Mutating a minibinder against a Taibaiella DinB family protein

The target is a DinB family protein from Taibaiella.

Target sequence: MSGQIQQWQQQIDEVTHNFREEFGTLNAEELNRKPNGSTWSIAENMEHLISVNDSYFPIVEQLKAGSYKTPFLGKSAFFVKFMGNTLLKSVAPDRKKKMKTFPVWEPKNGSVNPDILQAFVKHQGALKKLVAESEPFLQRGTVISSPANRNIVYTLERAFEVIIAHEQRHFNQASEVMDAIFVNQYKYDI

Starting binder sequence: MTDEQFIKLLEKSLKRLRRRKKGNDDDDFDLDDDLDDDDYETLFDIFMKAVNAYQGGKGGSVVLIF

Computed backbone of the complex, before any changes:
């Protein structure tokens, strides 16, 4: 197993640990609490991550089966690099600019699975396996389309870099939500 | 126009727009240069509109990023 894959798996484990440490004692009401109408709950951040990451699993299955169709824009090293760089910058964990997500990846309404943290931990295990299974395609520099838009092209390697950075970004967002919830609760308890 | 011809035309156009944003005349393929986030978003939006138009698409011009 390559050092890159091992590093990504370690980063996935670190994010999983952070979610469990920060949110593992919260009940369903607290996990689903929104600090305001325009801010995702902690649970919605996890649901979003699962939704985004799961959309990549069929791509890897098609690559393994030899049935994945190379996107026509993927023939251009310029566009592959340009779009991959753009995407990675957009999900940087410390980026303050708010971004919209694709509709397919929007959390459903505010009633999320009460066992969402357990579902997320299970998903993270599957994600680590997906990363390991992708080694041959990483070595070949395989180019894919975004699951959300076939005209957005990047390498599978860049896709995993984005997935990892995106998880840290949403952990940070969920941590901010938790801070907002406890500050409000403290005010009312006084 | 073939897909290859479109790809090359669009590459040329985006490289010119990038050079204008950077303020130099450089044919370098390196996109790791210090463009700010707004410049990347602008170029990406132009790109997506051009691709949608080429495909005869009624696809959205809105770029949704995580």

All structures and binding effects here are computed, and only experiments could confirm them.

1. Problem: What does L10N, in the binder's first helix, do to the starting design? Solution: It is expected to hurt. Binder L10 lies against target F79, whereas the asparagine candidate cannot be placed on the target with confidence. Its contacts are therefore uncertain, but a small polar amide is probably a poor partner for an aromatic ring. The starting design remains the template, the best design so far, on which the next candidate is built.

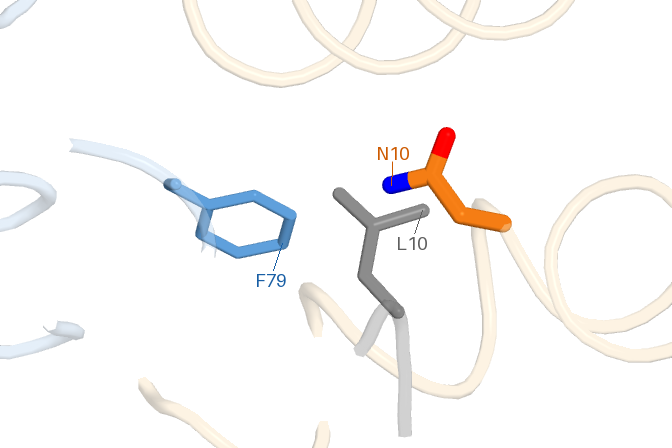
L10N near target F79, with the candidate overlaid on the earlier pose, the old side chain in gray, the new one in orange and the target in blue. In every panel, a dashed line is a polar contact in that particular model; some don't hold up in repeat predictions, and the text doesn't count them.

2. Problem: How does R18M, farther along the same helix, compare? Solution: This mutation is expected to enhance affinity. Binder R18 has no consistent partner on the target, while methionine reaches target F78 and F82. A flexible, uncharged side chain likely suits these rings better and extends the hydrophobic interface. This candidate becomes the template.

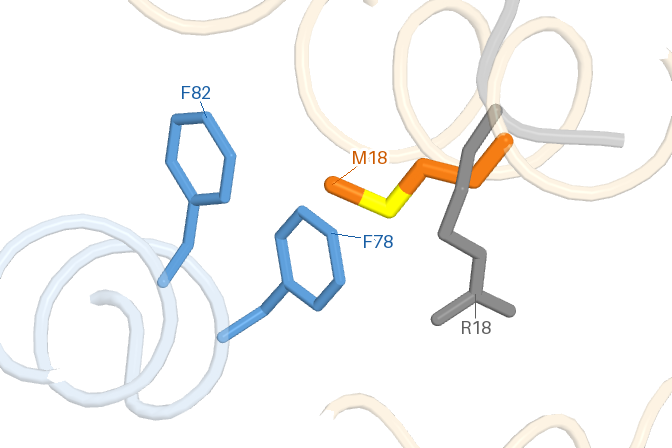
R18M with target F78 and F82.

3. Problem: What follows from V51A in the binder's third helix? Solution: The mutation is predicted to be deleterious. Valine rests against target L73 and N151, which alanine only grazes. Binder N52 gains a hydrogen bond to target N151, but binder F47 loses contact with target F82. In this template, the lost packing seems to outweigh the new bond, and valine stays.

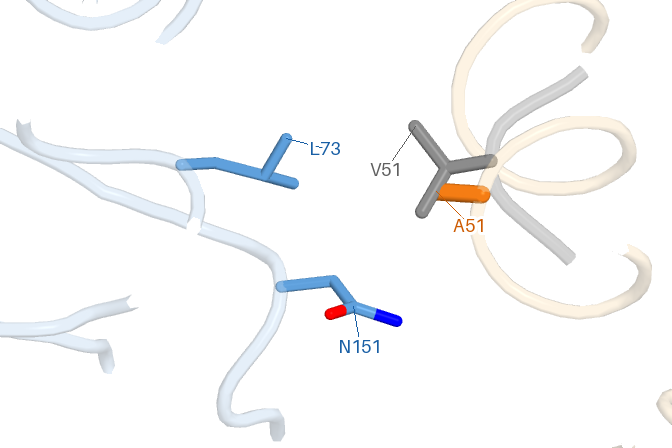
V51A with target L73 and N151.

4. Problem: What is the effect of F47Y, one turn earlier in that helix? Solution: It is expected to help. Binder F47 contacts target F79, F82 and M83. Tyrosine gives up F82, keeps the others and hydrogen-bonds to the backbone of target N151. Its hydroxyl plausibly adds a polar anchor while the ring preserves much of the packing. Elsewhere, binder E11 gains contact with target S76, and binder F66 loses target H166. F47Y joins R18M in the template.

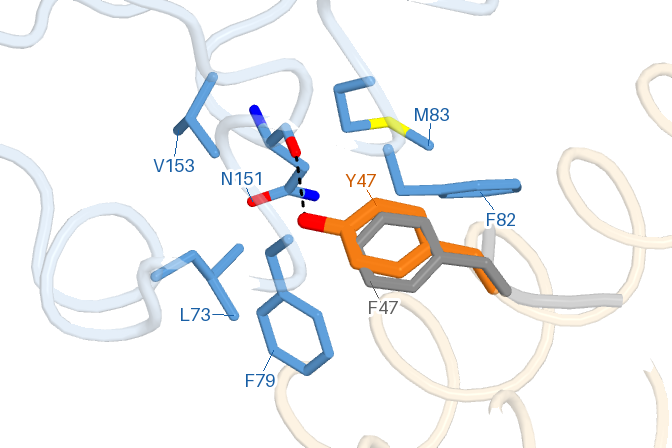
F47Y with target L73, F79, F82, M83, N151 and V153.

5. Problem: How does the binder fare with L17K in its first helix plus L64I and F66Y in its tail? Solution: The combination is predicted to be neutral. None of these positions touches the target consistently before or after mutation, which may explain the lack of effect. Binder E11 loses its packing against target S76. The template is unchanged.

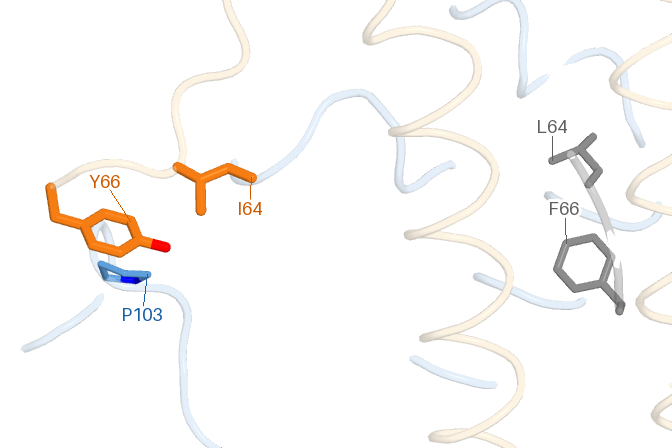
F66Y and L64I near target P103, with the old binder overlaid on the new pose.

6. Problem: What comes of D32L in the binder's second helix? Solution: Little change in affinity is expected. Aspartate forms a salt bridge with target K81, while leucine makes nonpolar contact with target F78, K81 and F82. Binder F29 and Y40 gain contacts, but neighboring L31 loses the very residues that L32 now touches. One set of interactions appears to replace another, and D32 is retained.

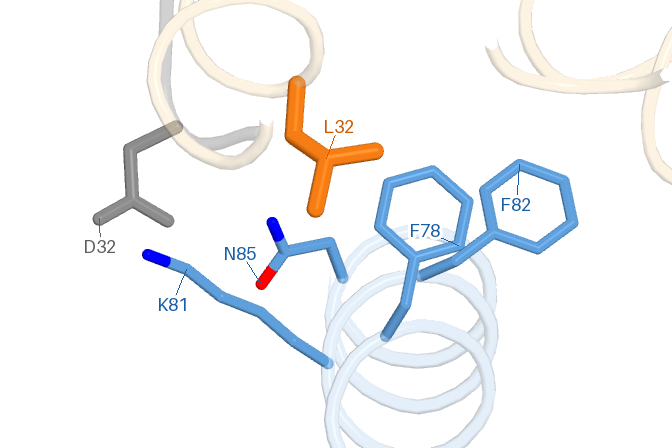
D32L with target F78, K81, F82 and N85, with the old binder overlaid on the new pose.

7. Problem: What does M48R do in the binder's third helix? Solution: It is expected to reduce affinity. Methionine sits against target I152, whereas arginine finds no lasting partner, and binder E11 also loses its packing on target S76. A charged group is probably a poor substitute beside the hydrocarbon side chain of isoleucine. The template keeps M48.

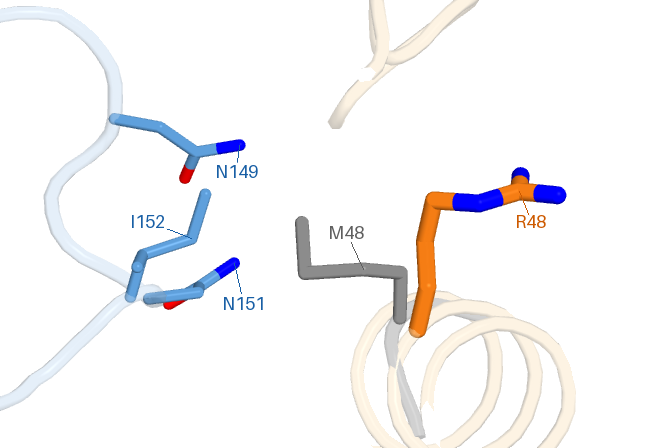
M48R with target N149, N151 and I152.

8. Problem: How does F66Y perform alone at the binder's C-terminus? Solution: The predicted effect is neutral. The template's F66 has no stable contact. Y66 lies along target K98, M99, K100 and T101 and forms backbone hydrogen bonds to target H48, H166 and H170, while binder V63 and L64 also engage. These additions bring no evident gain, so contacts alone do not explain the result. The mutation is not adopted here.

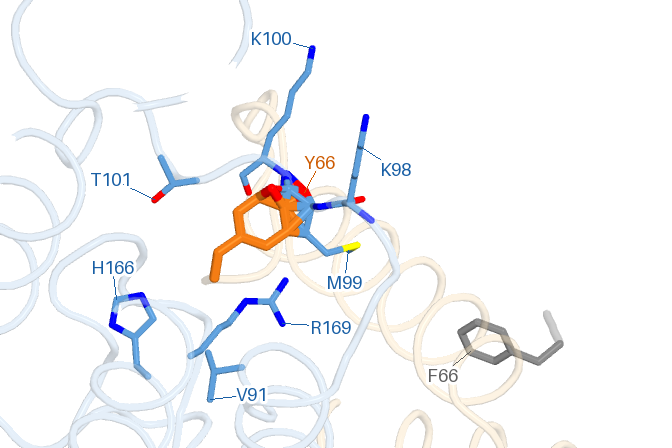
F66Y with target V91, K98 to T101, H166 and R169, with the old binder overlaid on the new pose.

9. Problem: What happens with I65A in the binder's tail? Solution: It is expected neither to help nor to hurt. Neither isoleucine nor alanine holds a steady contact here, so shortening the side chain presumably costs little. The salt bridge from binder D32 to target K81 also disappears. The template stands.

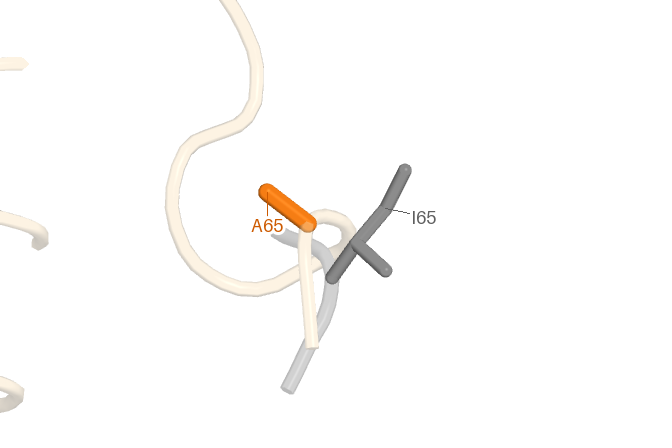
I65A, with no target residue near enough to be drawn.

10. Problem: What is the outcome of L10F in the binder's first helix? Solution: It is expected to reduce affinity sharply. Phenylalanine contacts target F79 just as leucine does, but binder I7 loses F79 and binder E11 loses its packing on target S76. The bulkier ring may disturb how the helix sits. Taken with L10N, this suggests that both size and hydrophobicity matter here, and leucine stays.

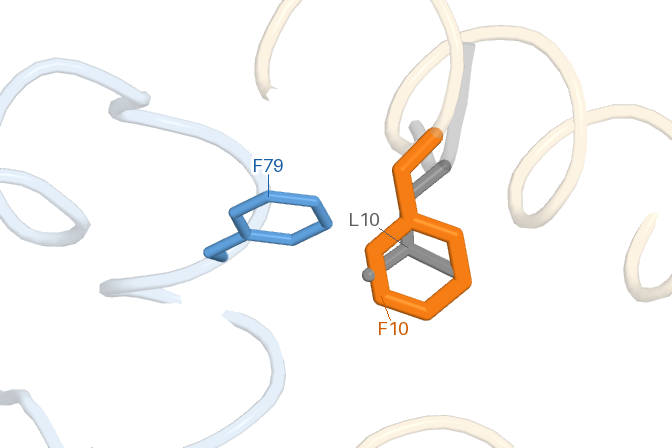
L10F with target F79.

11. Problem: How does L43I in the binder's third helix compare? Solution: The swap is predicted to be neutral. Both isomers rest against target F82, which seems to accept either branching pattern. Binder L14 loses contact with target F79 without an apparent penalty. L43 remains in the template.

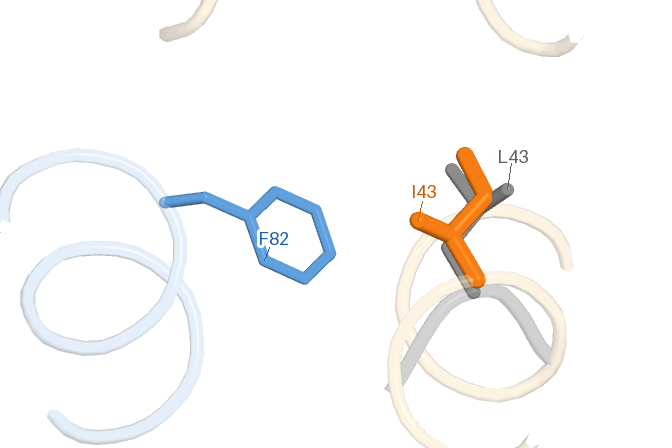
L43I with target F82.

12. Problem: What results from M48H in the same helix? Solution: Histidine is expected to hurt. Like arginine, it fails to maintain the contact that binder M48 makes with target I152, and this time no other contact is lost. Together the candidates suggest that this position needs nonpolar packing, so methionine is kept.

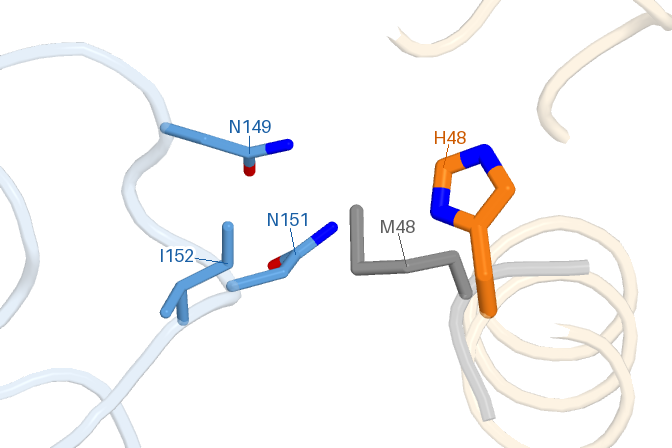
M48H with target N149, N151 and I152.

13. Problem: What do Y40R and V51A in the binder's third helix do together with F66Y in its tail? Solution: The combination is predicted to be beneficial. Like tyrosine, R40 lies against target F82, T86 and K89. It loses target N85 but hydrogen-bonds to T86, despite bringing its positive charge near that of K89. A51 keeps target N151 and loses L73, which binder F6 now contacts. Y66, replacing a disengaged phenylalanine, only brushes the target around M99 and H166. Binder D32 and Y47 gain packing, while L31 loses it. V51A alone was predicted to hurt an earlier template, F66Y alone to be neutral, and Y40R is never tested separately, so no single mutation can take the credit. All three enter the template.

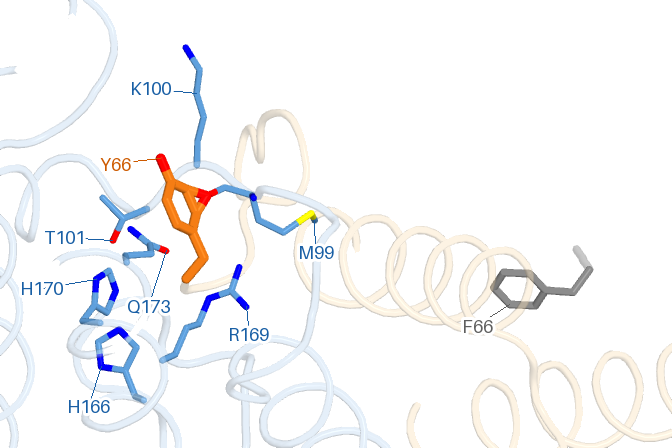
F66Y with target M99 to T101, H166, R169, H170 and Q173, with the old binder overlaid on the new pose.

14. Problem: What does I65A do to the binder's tail in this template? Solution: Affinity is expected to stay about the same. Here isoleucine contacts target L87, F102 and W105, and its backbone hydrogen-bonds to target S90. Alanine retains only W105. The lost contacts do not account for a neutral result, though the tail may simply contribute little. I65 is retained.

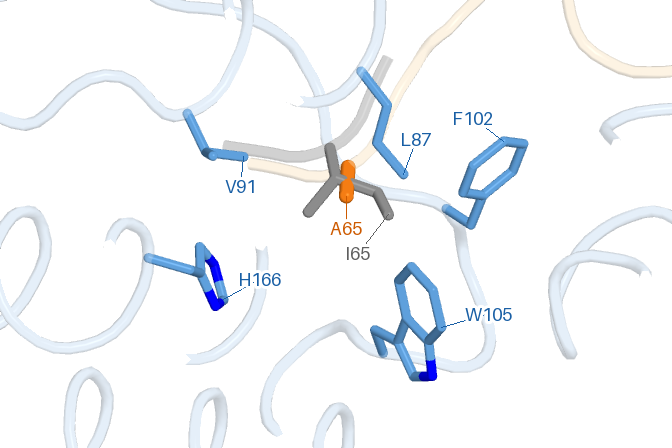
I65A with target L87, V91, F102, W105 and H166.

15. Problem: How do L43Y and F44K in the binder's third helix fare alongside L64S in its tail? Solution: Together they are predicted to be neutral. Y43 keeps leucine's contact with target F82. K44 keeps phenylalanine's contacts with target F82 and M83, perhaps through its hydrocarbon stem, and exchanges target I152 for T86. S64 loses target M99 and only skims K100 to F102. Binder D32 and D33 gain salt bridges to target K81, while binder E41 loses its bridge to target K97. Gains and losses may cancel, and the template is unchanged.

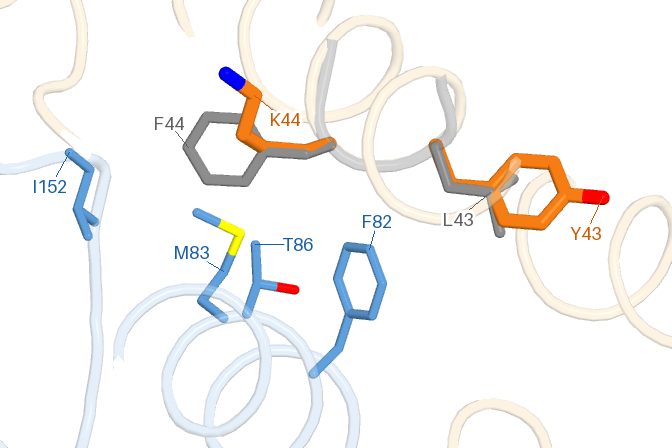
F44K and L43Y with target F82, M83, T86 and I152.

The best design overall is candidate 13, carrying R18M, Y40R, F47Y, V51A and F66Y. Its interface is modelled with confidence, and it is predicted to be a large improvement on the start.

Final binder sequence: MTDEQFIKLLEKSLKRLMRRKKGNDDDDFDLDDDLDDDDRETLFDIYMKAANAYQGGKGGSVVLIY

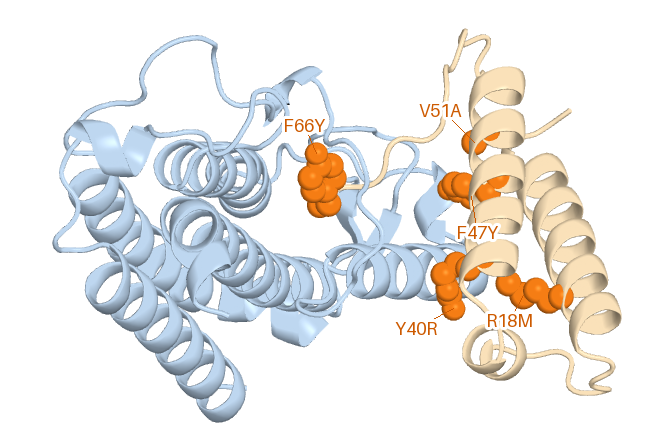
The final complex, with the target in pale blue, the binder in pale orange and the side chains that differ from the start as orange spheres.

For this target, the predictions favor nonpolar cover for F72, L73, F78, F79, F82, M83 and I152, supplied mainly by the binder's first and third helices. Within the binder, they favor leucine at 10, methionine at 18 and 48, and tyrosine at 47, which combines packing with a hydrogen bond to the target backbone. Position 43 accepts leucine or isoleucine. Arginine at 40 and alanine at 51 are supported only together, alongside tyrosine at 66.

Around this core, binder N52 and Q55 hydrogen-bond to target N151, and binder D37, D38 and E41 pair with target R95 or K97, although these positions are never mutated. Tail contacts come and go with little predicted effect. The predictions argue against asparagine and especially phenylalanine at binder position 10, arginine or histidine at 48, and shortening V51 on its own.